# Shaping a minibinder against an ASCH domain-containing protein

Our target is an ASCH domain-containing protein from Pseudomonadota, possibly a single domain of it: MQSLEIVARLLPEVRSGKKLHTIRWQERKISPGPMLYVNAEDAADMLIVWVTNVETMPLSAVAHHLGKSKEWPDDVLLAGMREHYPGIDMDSMVEIIHHLPPASD

We start from this 89-residue minibinder: MDKKVQKKLKLYAKRGANLYIFYRKNGINDEELLEEIDEALDLIKEIVKMDPEKRKKTVESEEFQEYFDKRFKKNEEIKEKYKKKLKEN

Folding the sequences together gives this model.
Amino acid sequence: MQSLEIVARLLPEVRSGKKLHTIRWQERKISPGPMLYVNAEDAADMLIVWVTNVETMPLSAVAHHLGKSKEWPDDVLLAGMREHYPGIDMDSMVEIIHHLPPASD
Amino acid sequence: MDKKVQKKLKLYAKRGANLYIFYRKNGINDEELLEEIDEALDLIKEIVKMDPEKRKKTVESEEFQEYFDKRFKKNEEIKEKYKKKLKEN
């Protein structure tokens, strides 16, 4: 079963439906269908989401593509991504994994 | 994807994930049980990759329903057994 680790502070945003995507670089391939988010600080804390599509683009294109240009100027986006991927640059090809909110019912 | 087909796949994915999360959350690390659920969820992923007509035919088949219901019903019974055990402690 496909899974991705997520920082614990972002899990509430996934559960509430505020977070509907994740940006990954050089990780395992994710395909449309079921996927588990696994809390990086507690491997027993997991939640399922439904992946709808996966897009590949340079990191430099991501903020505009997601309508986040105000929230993610290049320096903010790059600094945030480098916390997880120290070697990443704005020309790095990243995957945007889109998903529905978790099924609460 | 056809909305009925997607809804059915998502419902089976939710059933499988609920079982998997229950096992992992409660330290139930029986590899055979976990593999059985993991295999079923991987099959859902492979069905999602099918072209729309084949995917619909597969999801509507008796074989699809029998495969997933048998696996998940078995594991749901095991889950209920463990829930009773936890309450007794």

Let's look at the site. The target's strands present a largely hydrophobic surface made of P34, L36, M46, I48 and W50. Around it lie the N-terminal M1, a loop from S31 to G33, and the C-terminal tail from L100 to D105.

The binder meets this surface with two helices. Helix 1 runs from L9 and K10, against target W50, to Y20, I21 and R24, against target M46. Helix 2 brings D38, L41 and D42 to target M1, and I44 and V48 to target W50.

Every structure and outcome here is a computational estimate, and none has been measured. Each design makes one substitution in the parent sequence, meaning the best sequence so far, and is compared with it.

## 1. I21A

We begin with I21A in helix 1, and predicted affinity is far lower. The isoleucine rests against target L36 and M46, whereas the alanine version cannot be placed reliably on the target. A lone methyl group is probably too small to cover that hydrophobic patch.

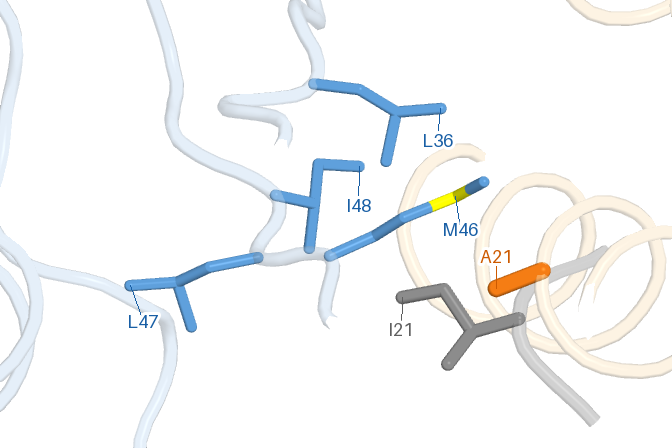
I21A beside target L36, M46 and I48, with the old side chain in gray, the new one in orange and target residues in blue. Here and below, any dashes link polar atoms that lie close in one sampled model; some don't hold up in repeat predictions, and the text doesn't count them.

## 2. D38I

D38I, in helix 2, lowers predicted affinity sharply. The aspartate lies against target M1 and hydrogen-bonds to its backbone. Isoleucine's side chain cannot form that bond and only grazes M1. Elsewhere, binder V48 gains contact with target G33, while binder I21 loses target L36, so the cost may involve a shift in how the binder sits.

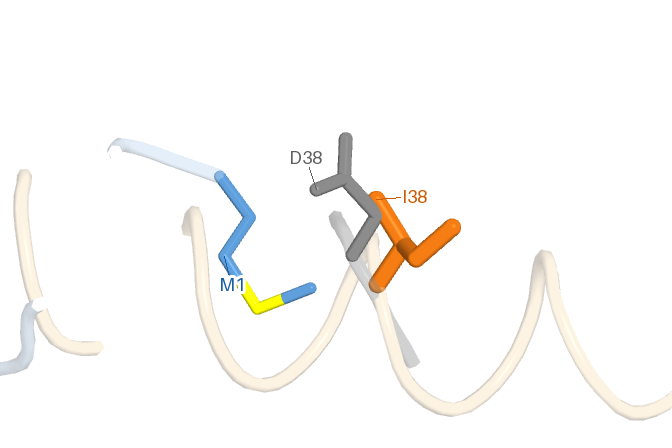
D38I next to target M1.

## 3. D38M

With D38M, predicted affinity is again far lower. Methionine is flexible and nonpolar, and with it replacing the aspartate at target M1, no dependable binding arrangement emerges. In this parent sequence, a purely hydrophobic side chain seems a poor match for the target's N-terminus.

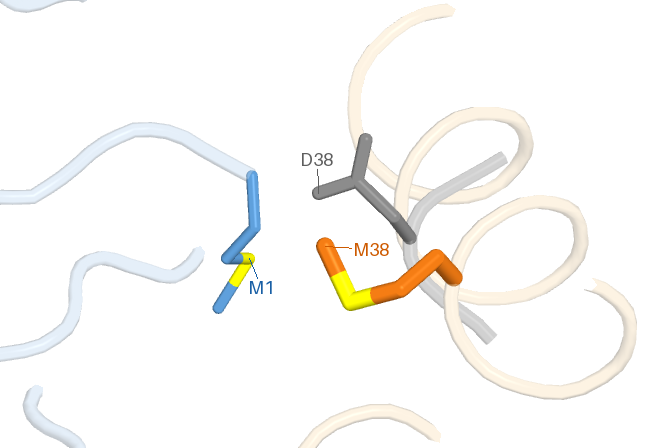
D38M next to target M1.

## 4. V48G

Further along helix 2, V48G brings a large drop in predicted affinity. Valine nestles against target P32 and W50, and without it the modelled complex becomes uncertain. Glycine removes the side chain and also tends to loosen helices. Either effect could be responsible.

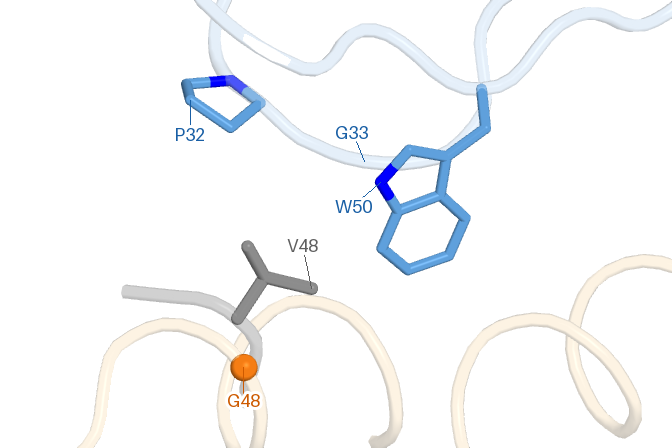
V48G with target P32, G33 and W50.

## 5. I21S

Back in helix 1, I21S gives much lower predicted affinity. As with alanine, a well-defined fit against target L36 and M46 gives way to an uncertain placement. Both replacements are small, which suggests that this position needs hydrophobic bulk.

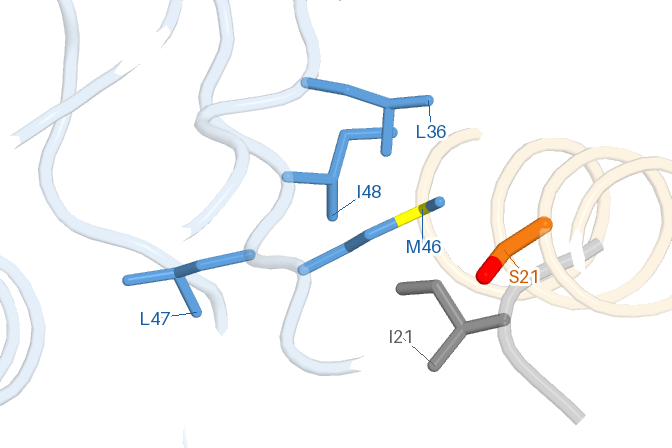
I21S beside target L36, M46 and I48.

## 6. K49D

K49D reverses a charge on helix 2, and predicted affinity falls steeply. Lysine only brushes target S31, and aspartate brushes S31 and P32. Nearby, binder K45 gains a hydrogen bond to target S31, and binder V48 reaches target G33. But binder Y20 and D38 both lose their packing against target M1. Those losses may outweigh the gains at the loop.

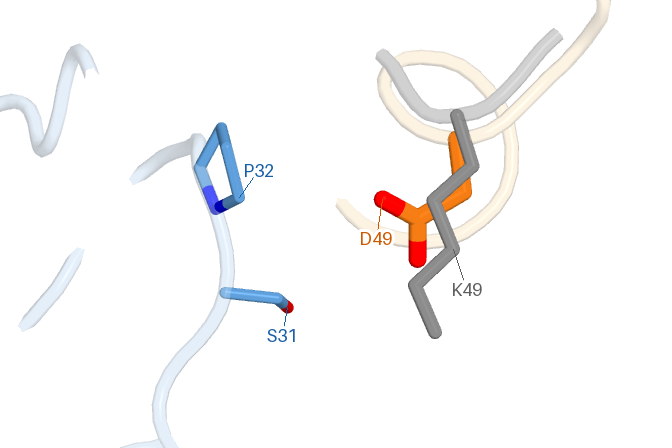
K49D near target S31 and P32.

## 7. L9W

Predicted affinity is far lower with L9W in helix 1. Leucine sits against target W50, but the tryptophan design finds no convincing placement. Two aromatic rings can stack well when they have room, and here there may be too little.

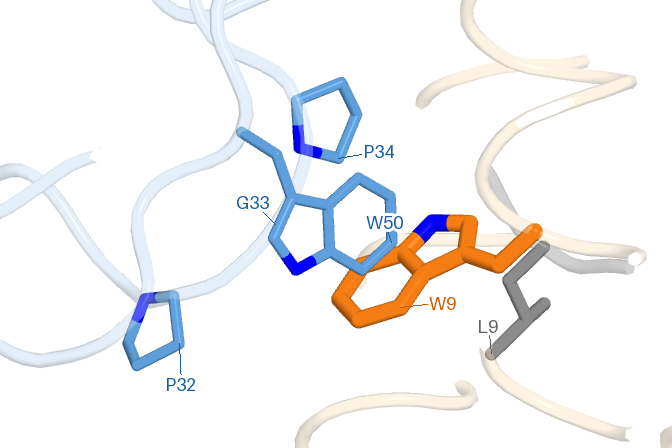
L9W laid onto the parent sequence's pose, with target P32, G33, P34 and W50.

## 8. D42L

D42L, in helix 2, also leaves predicted affinity much lower. The aspartate hydrogen-bonds to the backbone of target M1, which leucine's side chain cannot do, and the binder's position becomes uncertain. Plausibly, the target's N-terminus favors a polar partner here.

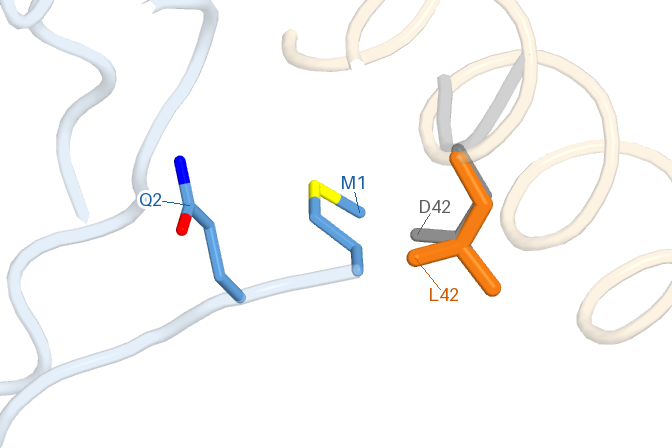
D42L overlaid on the parent sequence's pose, with target M1 and Q2.

## 9. K49R

K49R keeps the positive charge, and predicted affinity is far lower. Both side chains merely skim target S31, and the one contact lost is between binder A13 and target W50. That hardly explains so large an effect. Nor does charge alone, since aspartate and arginine both fare poorly.

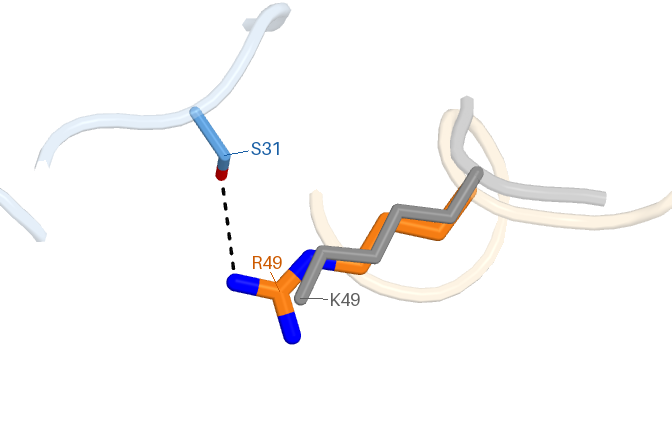
K49R near target S31.

## 10. K14Y

K14Y, in helix 1, gives higher predicted affinity. Lysine makes only glancing contact with target A103 and D105, while tyrosine settles against target I48. Its neighbors gain too: binder Q6 meets target W50, binder K7 meets target D105, and binder K10 hydrogen-bonds to the backbone of target S104.

The aromatic ring probably covers more of the hydrophobic strand surface, and may help seat the helix beside the tail. We carry K14Y forward in the parent sequence.

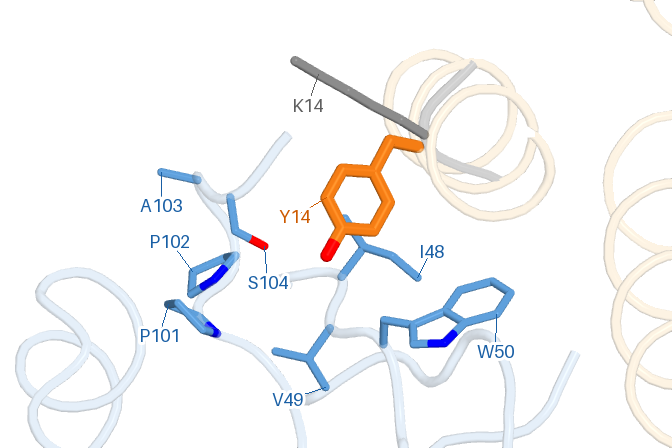
K14Y with target I48, W50 and the stretch from P101 to S104.

## 11. K25Y

The same exchange further along helix 1, K25Y, makes predicted affinity far lower. Either residue scarcely reaches target A44, so this ring finds little to cover. Binder Y14 gains target A103, but binder K7 and K10 lose target D105, and K10 loses its bond to the backbone of target S104. A looser hold on the tail may account for the drop.

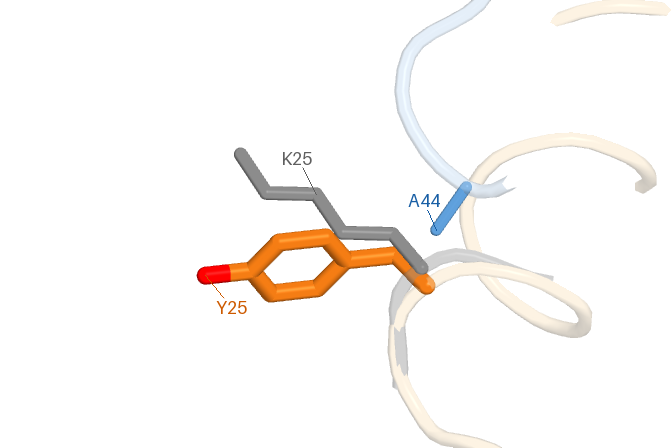
K25Y near target A44.

## 12. A17Y

With A17Y in helix 1, we see much lower predicted affinity. Alanine fits directly against target I48, and tyrosine leaves no trustworthy model of the complex. The helix probably lies too close to the strand here to admit a ring.

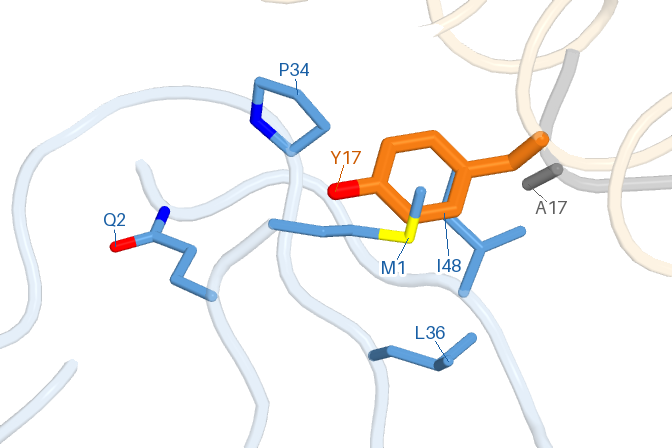
A17Y among target M1, P34, L36 and I48.

## 13. K10R

K10R keeps the positive charge, and predicted affinity is higher. In the parent sequence, this helix 1 lysine contacts target W50 and D105 and hydrogen-bonds with target S104. Arginine gives up the bonding to S104, but keeps W50, adds target L100 and forms a salt bridge with D105.

Its broad, flat guanidinium group pairs well with carboxylates, which likely makes the trade worthwhile. K10R joins K14Y in the parent sequence.

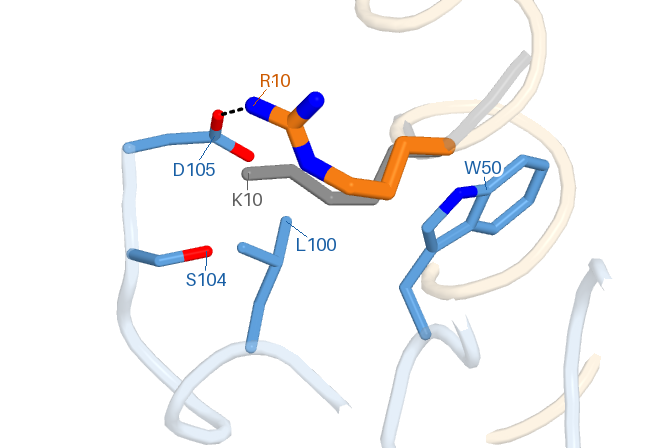
K10R with target W50, L100, S104 and D105.

## 14. Y12M

Y12M leaves predicted affinity essentially unchanged. Neither side chain at this helix 1 position makes lasting contact with the target, which fits a neutral result. The parent sequence keeps Y12.

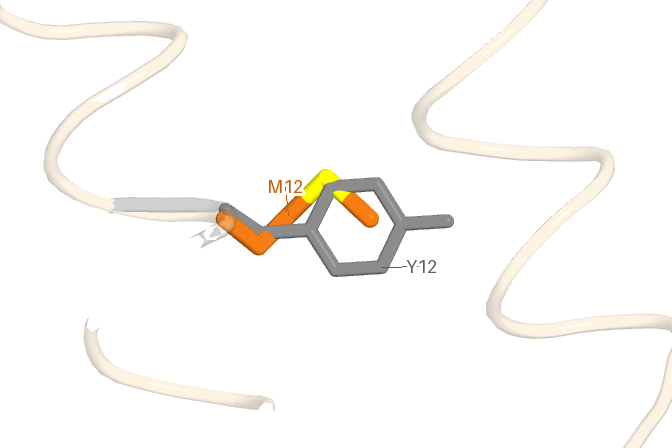
Y12M, with no target residue close enough to be drawn.

## 15. L11F

Next door, L11F makes little difference to predicted affinity. Leucine touches target D105, while phenylalanine has no consistent partner on the target. A contact between a hydrocarbon side chain and a charged residue probably contributes little. L11 stays.

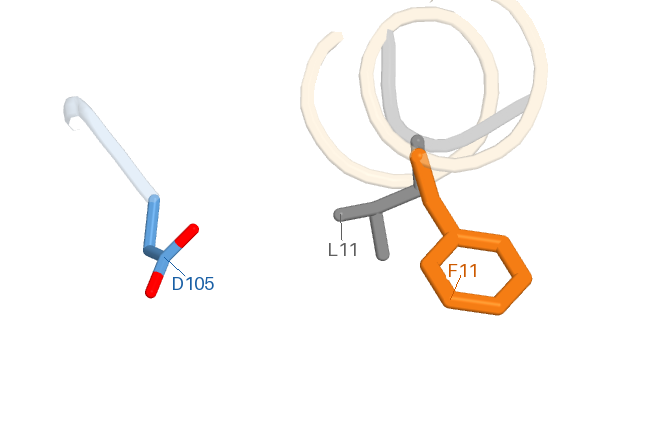
L11F near target D105.

## 16. D38K

D38K reverses a charge on helix 2, and predicted affinity stays about level, so the substitution is not kept. Lysine loses the hydrogen bond to the backbone of target M1 but still lies against that residue, and binder Y14 gains target A103.

Recall the large drops with isoleucine and methionine. The hydrogen bond is evidently dispensable in this model. Perhaps a charged side chain that maintains contact with M1 is enough, or perhaps R10 and Y14 now cushion the loss. Because the parent sequence has changed, we cannot tell.

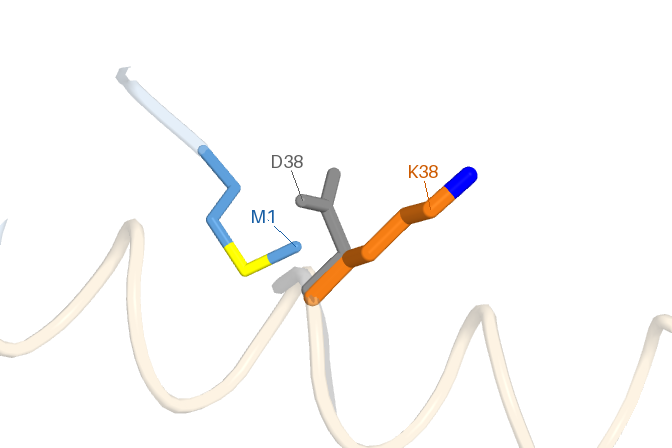
D38K next to target M1.

## 17. Y23F

Y23F removes a hydroxyl group from helix 1, and predicted affinity is lower. Neither residue engages the target steadily, and the only change is that binder Y14 gains target A103. The contacts do not explain this result. Y23 stays.

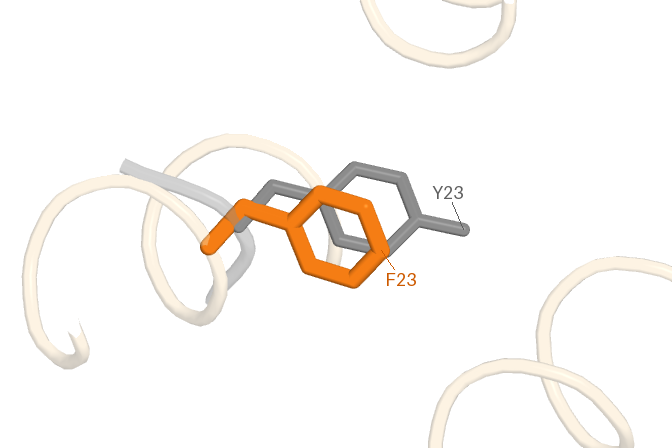
Y23F, with no target residue near enough to be drawn.

## What this target wants from a binder

The best design carries K14Y and K10R, and its sequence is: MDKKVQKKLRLYAYRGANLYIFYRKNGINDEELLEEIDEALDLIKEIVKMDPEKRKKTVESEEFQEYFDKRFKKNEEIKEKYKKKLKEN

Its predicted affinity is far higher than that of the starting design, and its interface is modelled with confidence.

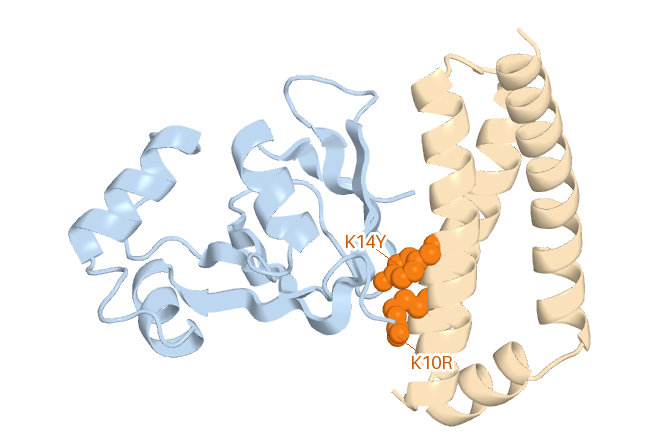
The whole final complex, with the target in pale blue, the binder in pale orange and the substituted side chains, R10 and Y14, as orange spheres.

The predictions favor closely fitted hydrophobic side chains across the target's strands. Binder L9, A13, I44 and V48 gather around target W50, and an aromatic Y14 spans target I48 and W50. A small A17 sits against target I48, while the larger Y20 and I21 cover target L36 and M46.

At the edges, they favor polar partners: arginine at binder position 10 for target D105, and aspartate at 42 for the backbone of target M1. Position 38 accepts aspartate or, at least in the improved sequence, lysine.

The predictions argue against shrinking binder positions 21 and 48, putting large rings at 9 and 17, or placing purely hydrophobic residues at 38 and 42. They also favor keeping binder Y23, K25 and K49. These make little or no contact with the target, yet every substitution tried there lowers predicted affinity.